The binder covered a mostly helical face of the anti-adapter protein IraP from Shewanella, where exposed leucine and isoleucine side chains lay among polar and acidic ones, together with a loop near the end of the target chain. It was a minibinder of 66 residues that met this surface with a helix and several strands. All structures and binding effects described here were predicted by computation, and none came from an experiment.

Target sequence: MHKFDELLQVKNMQKSQLLVNTINLELHLSLKESLNKGDMQEISDTVDLLITNMSQHLEDQMSEVDLSPKQEERIKNALNGVILPCEQIEQAN

Starting binder sequence: MTFAERMERLYRRIFRGAPPAGPIESRQIAPDIEEVKIPFDDTLVFVVREDKKTGRLAGFLEEIPQ

The predicted pose of the binder on its target:
């Protein structure tokens, strides 16, 4: 009864992981080009997009898997250094 | 260089020289936040926001409503 729903959730999670990994690869290839050109603005922009896309993916995935306390702490520590522009929208007061 | 121009250059690198489907247009969604939505495919758009105070970007995938 729930087996079909569980298979759909796994397939959707695998698709989401593939699409996020695809963008991360594309951004890394773009970063490599920007480094070769020495274009500091493009490097900064590309790194910002890599960081925020990966951190959003991590946050989405953390709710879907069982993590040990140590694994969860490691991920949360990494996320602690991320600054998102959308936080400023939520503080529009 | 404007945010939209920076995003057009980024789009071309991500798709390795493929032209954008149309002009990349930016919107001011808050006093210091500008946003572009870059088509990824028929079902997904890559959303990029700039914090104009710092010049930093954030990007994430969004599903196009069906």
């Amino acid at each position: 009864m729930h087996k079909f729903d569980e298979l759909l959730q796994v397939k959707n999670m695998q698709k989401s992981q593939l699409l996020v990994n695809t963008i991360n690869l594309e951004l890394h290839l773009s970063l490599k080009e920007s480094l070769n050109k020495g274009d500091m603005q493009e490097i900064s922009d590309t790194v910002d997009l890599l960081i925020t896309n990966m951190s959003q993916h991590l946050e989405d995935q953390m709710s879907e898997v069982d993590l040990s306390p140590k694994q969860e702490e490691r991920i949360k520590n990494a996320l602690n250094g991320v600054i998102l522009p959308c936080e400023q929208i939520e503080q529009a007061n | 260089m404007t945010f939209a121009e920076r995003m057009e250059r980024l789009y071309r690198r991500i798709f390795r020289g493929a032209p954008p489907a149309g002009p990349i247009e930016s919107r001011q969604i808050a006093p210091d936040i500008e946003e572009v939505k870059i088509p990824f495919d028929d079902t997904l758009v890559f959303v990029v926001r700039e914090d104009k105070k710092t010049g930093r970007l954030a990007g994430f995938l969004e599903e196009i409503p069906q």

At the start, Arg6, Arg9 and Arg13 on the binder's helix formed salt bridges with an acidic patch made of the target's Asp39, Glu42 and Asp45. Hydrophobic side chains on the strands covered the target's Leu19, Ile23 and Leu49, and the backbone of the fourth strand hydrogen-bonded to its Asp48, Thr52 and Asn53. Each mutant was made from the running best, initially this design, and compared with it.

The first mutant had methionine in place of Arg16, a binder loop residue that only grazed the target's Leu29. It was predicted to bind about as tightly as the start and was not kept. Methionine found no lasting contact, which suggested that neither side chain contributed much here.

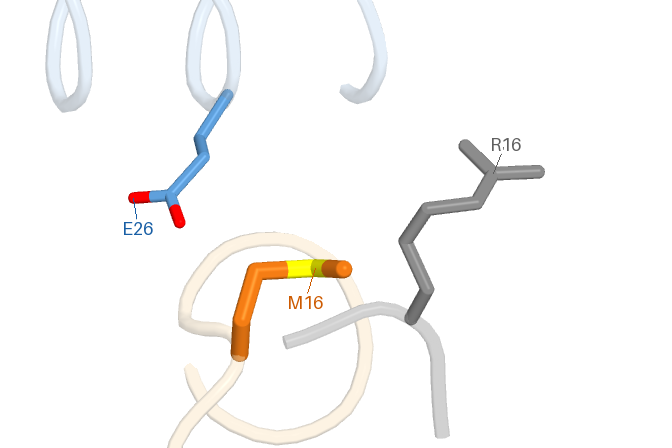
Methionine in place of Arg16 near the target's Glu26, with the old binder laid onto the new pose, the old side chain gray, the new one orange and the target residue blue. The close-ups each come from a single predicted structure, whose polar contacts are dashed; a bond that most other predictions lack is treated as absent in the text.

The next carried asparagine in place of Arg13 on the binder's helix. The arginine had hydrogen-bonded to the target's Ser30 and Ser34 and formed a salt bridge with its Glu42. Predicted binding was essentially unchanged, and arginine stayed. Asparagine still lay against Ser30 and made a hydrogen bond to Glu42, so a neutral polar contact could apparently stand in for the charge pair.

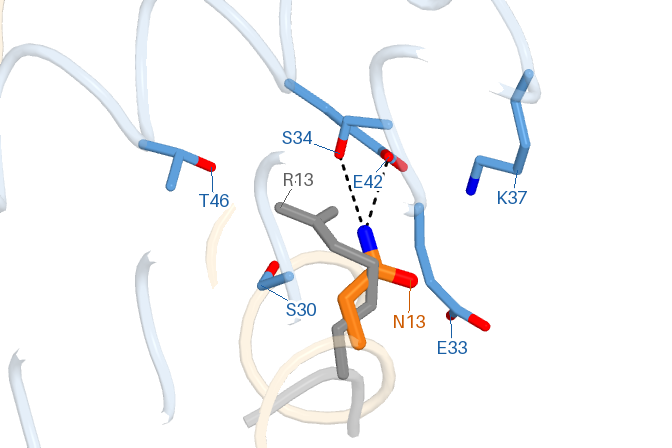
Asparagine in place of Arg13, among the target's Ser30, Ser34 and Glu42.

Histidine in place of Arg13 altered the same links to the target's serines and Glu42. This mutant too was predicted to bind much like the start, which remained the running best. Histidine hydrogen-bonded to Ser34, Glu42 and the backbone of Ser30. Elsewhere, the binder's Arg16 gained a salt bridge with the target's Glu33, while the binder's Gly59 lost its backbone bond to Asn53. Position 13 seemed to accept quite different hydrogen-bonding side chains.

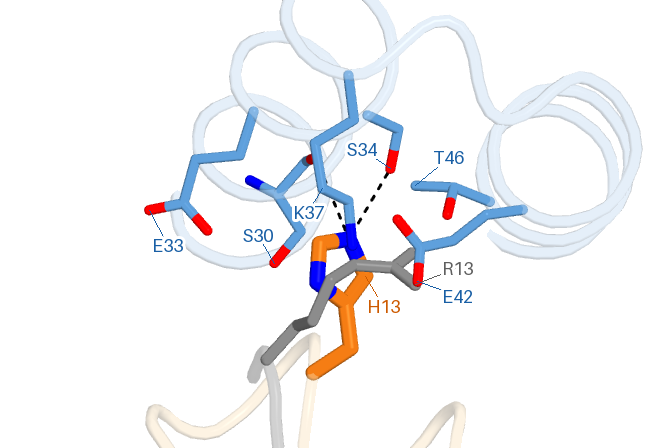
Histidine in place of Arg13, with the target's Ser30, Ser34 and Glu42.

On the binder's fourth strand came glutamine in place of Ala58, which had rested against the target's Thr52 and Pro85. The mutant was predicted to bind far more tightly and became the running best. Glutamine kept those contacts, extended to the target's Leu84 and Cys86, and hydrogen-bonded to Glu87 and the backbone of Cys86. A salt bridge also appeared between the binder's Arg16 and the target's Glu33. Loops often leave backbone groups free to bond, and the gain probably came from an amide that could reach this loop where a methyl group could not.

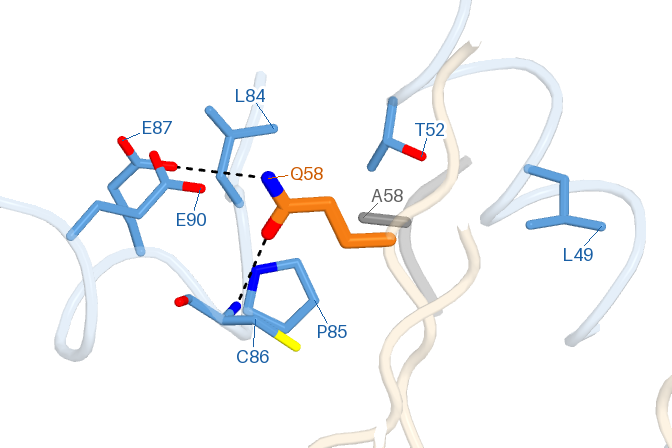
Glutamine in place of Ala58, beside the target's Thr52, Leu84, Pro85, Cys86 and Glu87.

With Gln58 carried forward, a mutant had histidine in place of Ile14, a binder helix residue lying against the target's Glu26, Leu27 and Ser30. The swap made no appreciable difference to predicted binding and was dropped. Histidine touched the same residues, with some contacts gained and others lost around it. This partly polar patch appeared to accommodate a polar ring as readily as a branched hydrocarbon.

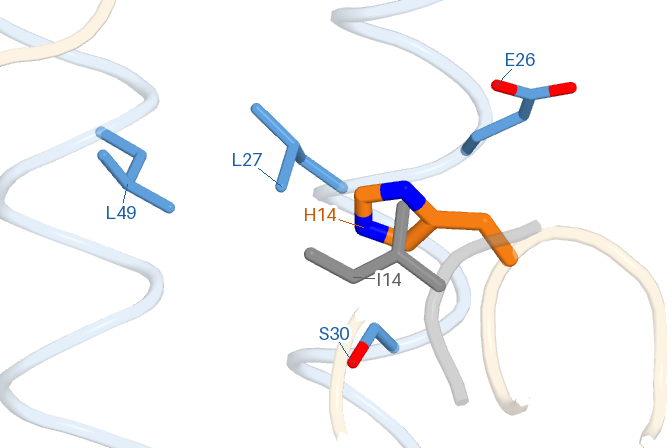
Histidine in place of Ile14, with the target's Glu26, Leu27 and Ser30.

Alanine in place of Gly59 added a methyl group where the binder's fourth strand made backbone hydrogen bonds to the target's Thr52 and Asn53. This mutant was predicted to bind far more weakly, so glycine was retained. Alanine lost both bonds and only brushed the target's Leu49 and Thr52, while the binder's Phe40 and Val48 came off their hydrophobic partners. Even a methyl group probably held the strand too far from the target helix.

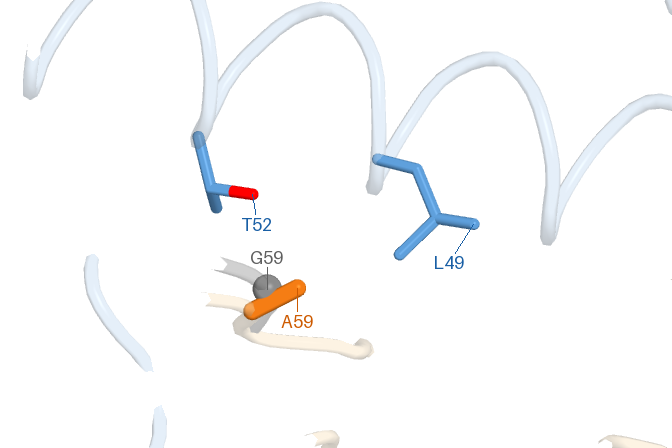
Alanine in place of Gly59, next to the target's Leu49 and Thr52.

Another mutant had methionine in place of Ile29, which touched the target's Ile89 from the binder's first strand. Predicted binding stayed level, and the running best was unchanged. Methionine had no persistent partner, and the binder's Phe40 lost contact with the target's Leu19. Neither lost contact seemed to carry much weight.

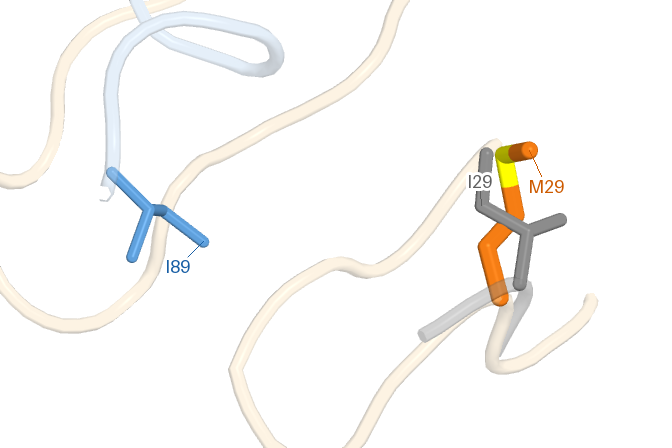
Methionine in place of Ile29, with the target's Ile89.

Tyrosine in place of Gln58 replaced the binder side chain that lay along the target's Thr52, Leu84 and Pro85 and hydrogen-bonded to its Cys86 and Glu87. The prediction was for far weaker binding, and the mutant was discarded. It could not be placed reliably on the target, so no new contacts could be read. A rigid ring may have fitted poorly where a flexible amide had served.

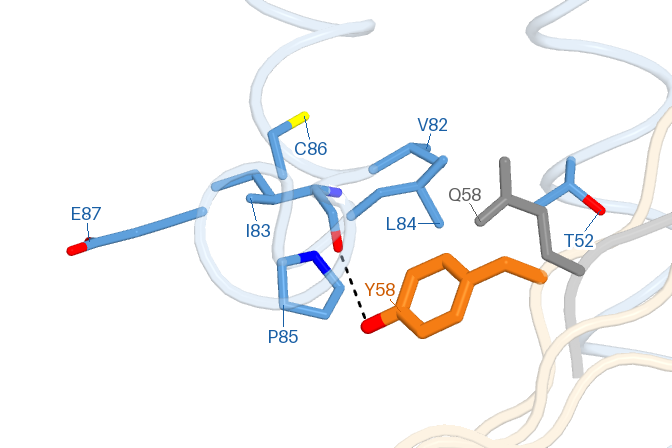
Tyrosine in place of Gln58, with the target's Thr52 and the stretch from Val82 to Glu87.

The binder's third strand then received phenylalanine in place of Glu50, which had made only glancing contact with the target's Cys86. The mutant was predicted to bind more weakly and was set aside. Phenylalanine touched Cys86 just as lightly, and among several shifts elsewhere the binder's Phe15 left the target's Glu26. The contacts offered no clear explanation.

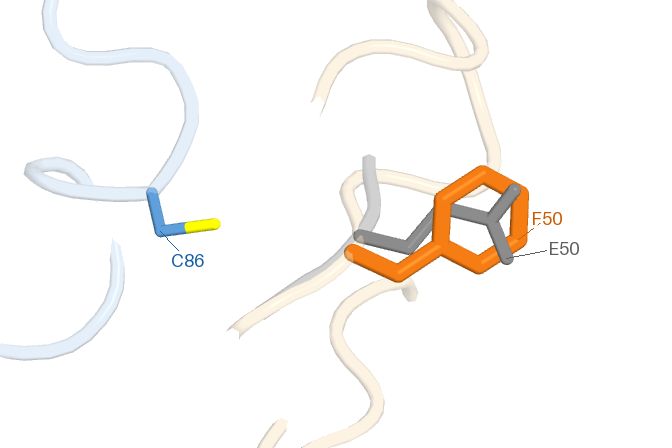
Phenylalanine in place of Glu50, near the target's Cys86.

Leucine in place of Glu50 put a smaller hydrophobic group at the same spot on the fringe of the target's Cys86. It was also predicted to bind more weakly, and glutamate stayed. Leucine hardly engaged Cys86, and the binder's Phe15 again lost the target's Glu26. One possibility was that a position so little covered by the target was better served by a charged, water-loving side chain.

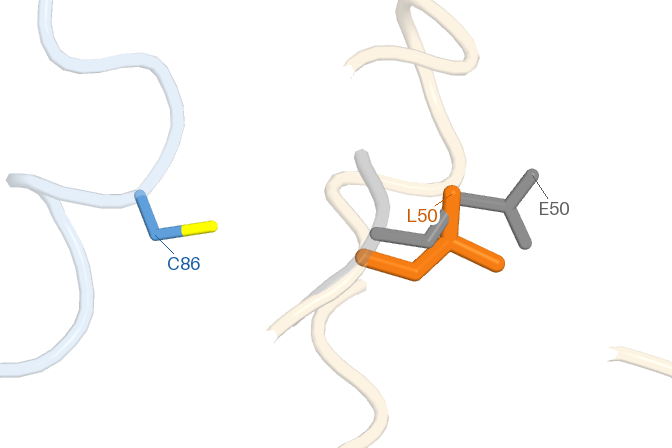
Leucine in place of Glu50, near the target's Cys86.

Serine in place of Gln58 shortened the binder side chain that had spanned the target's Thr52 and its loop from Leu84 to Glu87. Binding was predicted to be far weaker, and the swap was not kept. Serine reached only Thr52 and Pro85, as the original alanine had, and the binder's Ile33, Arg49 and Arg56 also lost contacts with the loop. Polarity was apparently of little use without sufficient length.

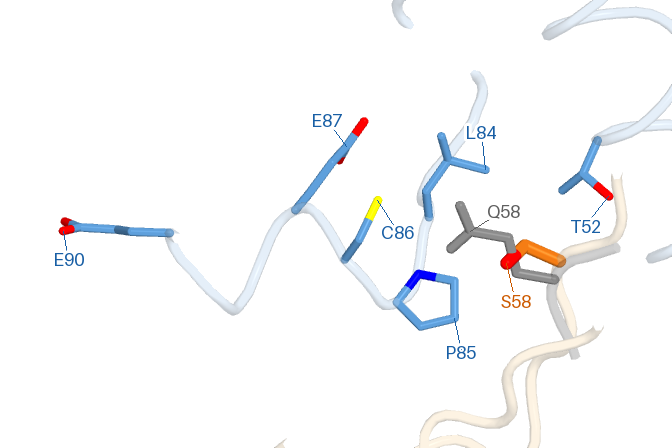
Serine in place of Gln58, beside the target's Thr52, Pro85, Cys86 and Glu87.

The following mutant had tyrosine in place of Leu57 on the binder's fourth strand. Leucine had nestled against the target's Asp45, Asp48 and Leu49, with its backbone hydrogen-bonded to Asp48. The mutant was predicted to bind far more weakly and went no further. No dependable arrangement of the complex emerged, so crowding of the target helix by the larger ring was only a plausible guess.

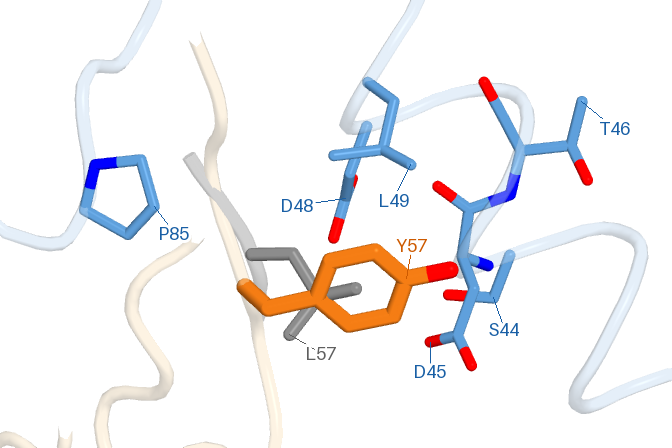
Tyrosine in place of Leu57, with the mutant laid onto the earlier design's pose near the target's Asp45, Asp48 and Leu49.

Tryptophan in place of Glu50 returned to the binder position that skimmed the target's Cys86. This mutant was predicted to bind far more weakly and was rejected. Tryptophan itself scarcely met Cys86, but the binder's Gln58 lost its contact with the target's Leu84 and its hydrogen bond to the Cys86 backbone. The bulky ring may have disturbed that grip on the loop, which would explain a greater cost than with phenylalanine or leucine.

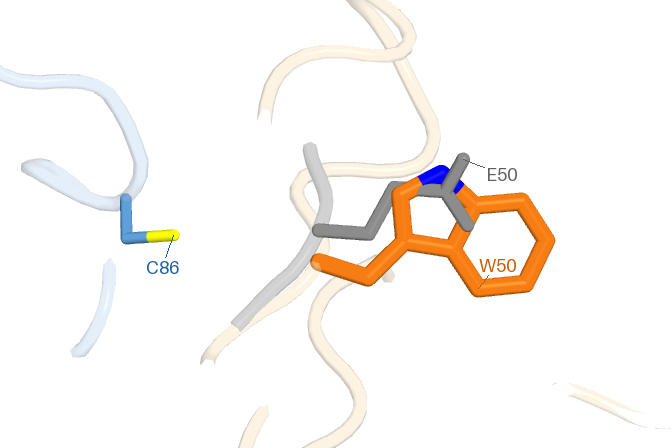
Tryptophan in place of Glu50, near the target's Cys86.

Next came tryptophan in place of Gln58, the binder's hydrogen-bonding partner for the target's Cys86 and Glu87. Far weaker binding was predicted, leaving glutamine in the running best. Tryptophan still covered the target's Thr52, Leu84, Pro85 and Cys86 but made neither hydrogen bond, and the binder's Arg13 lost its bonds to the target's Ser30 and Ser34. Taken with alanine, serine and tyrosine, this suggested that the position needed both reach and well-placed hydrogen bonds.

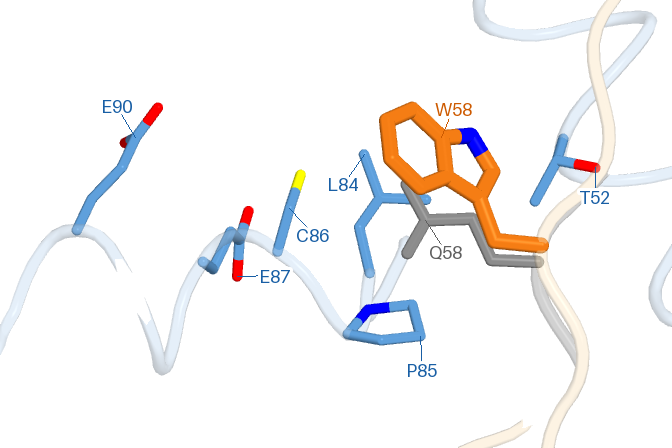
Tryptophan in place of Gln58, beside the target's Thr52, Leu84, Pro85, Cys86 and Glu87.

Tryptophan in place of Gly59 changed the binder residue whose backbone bonded to the target's Thr52 and Asn53. The mutant was predicted to bind far more weakly and was not carried forward. Its position on the target was too uncertain to assign contacts, but the outcome agreed with the inference from alanine that there was no room for a side chain.

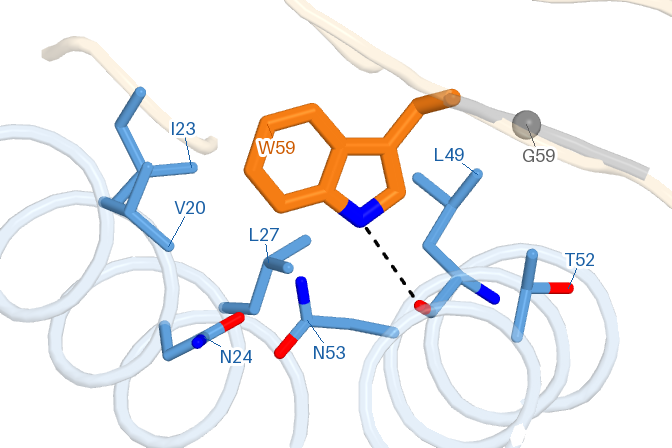
Tryptophan in place of Gly59, among the target's Ile23, Leu27, Leu49, Thr52 and Asn53.

Back on the binder's helix, a mutant had methionine in place of Ile14, which had touched the target's Glu26, Leu27 and Ser30. It was predicted to bind far more tightly and took over as the running best. Methionine touched only Glu26 and Leu27, but the binder's Leu44 and Phe46 gained contacts with the target's Leu19 and Asn53, respectively, while the binder's Arg13 and Phe15 lost some of theirs. A flexible, unbranched side chain may have let the binder settle better than isoleucine or histidine did, although the contacts did not fully explain so large a gain.

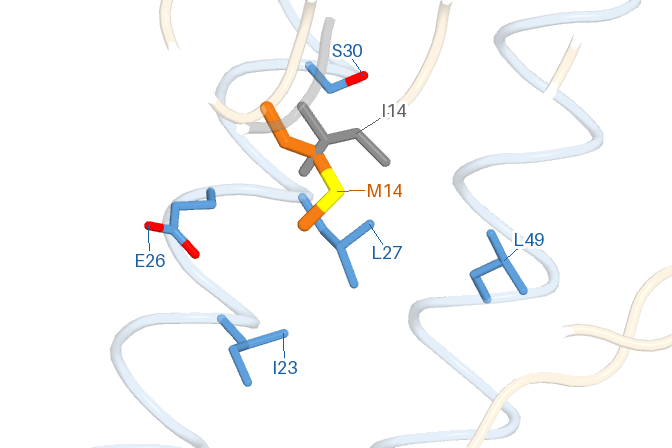
Methionine in place of Ile14, with the target's Ile23, Glu26, Leu27 and Ser30.

To the design with Met14 and Gln58 was added arginine in place of Val45, a residue on the binder's third strand with no sustained target contact. The mutant was predicted to bind far more weakly, and valine stayed. Arginine found no target partner either, and the shifts elsewhere, including a lost hydrogen bond from the binder's Arg13 to the target's Ser30, did not account for the drop. Valine suits strands, so the swap may have unsettled the binder's own fold.

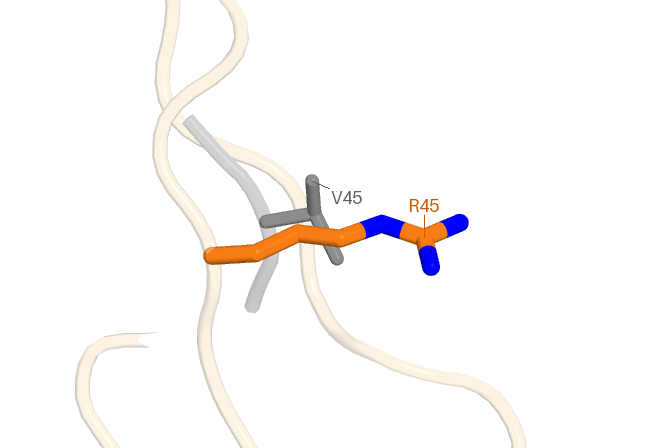
Arginine in place of Val45, with no target residue close enough to be drawn.

The best design overall had glutamine in place of Ala58 and methionine in place of Ile14. It was predicted to bind far more tightly than the start, and its interface was modelled with confidence.

Final binder sequence: MTFAERMERLYRRMFRGAPPAGPIESRQIAPDIEEVKIPFDDTLVFVVREDKKTGRLQGFLEEIPQ

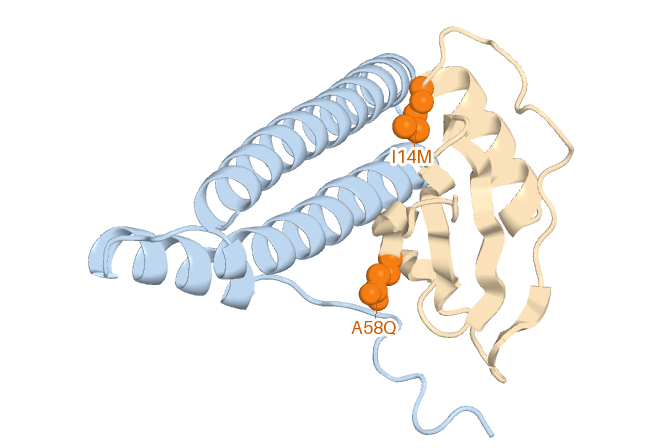
The whole final complex, with the target pale blue, the binder pale orange and the swapped side chains Met14 and Gln58 as orange spheres.

Against this target, the predictions favored a closely fitted fourth strand on the binder: leucine at 57 against the target's Asp45 and Leu49, glutamine at 58 to hydrogen-bond with its Cys86 and Glu87, and glycine at 59 to let the backbone reach its Thr52 and Asn53. On the binder's helix they favored methionine at 14, over the target's Glu26 and Leu27, and accepted arginine, asparagine or histidine at 13. The binder's Arg6 and Arg9 faced the acidic patch, and its Phe40, Leu44, Phe46, Val48 and Leu61 covered the hydrophobic one, though none of these was varied. The swaps at binder positions 16 and 29 made little difference. The predictions argued against a side chain at 59, a short or aromatic one at 58, tyrosine at 57, hydrophobic replacements for Glu50 and arginine at 45, even though those last two binder positions had little or no contact with the target.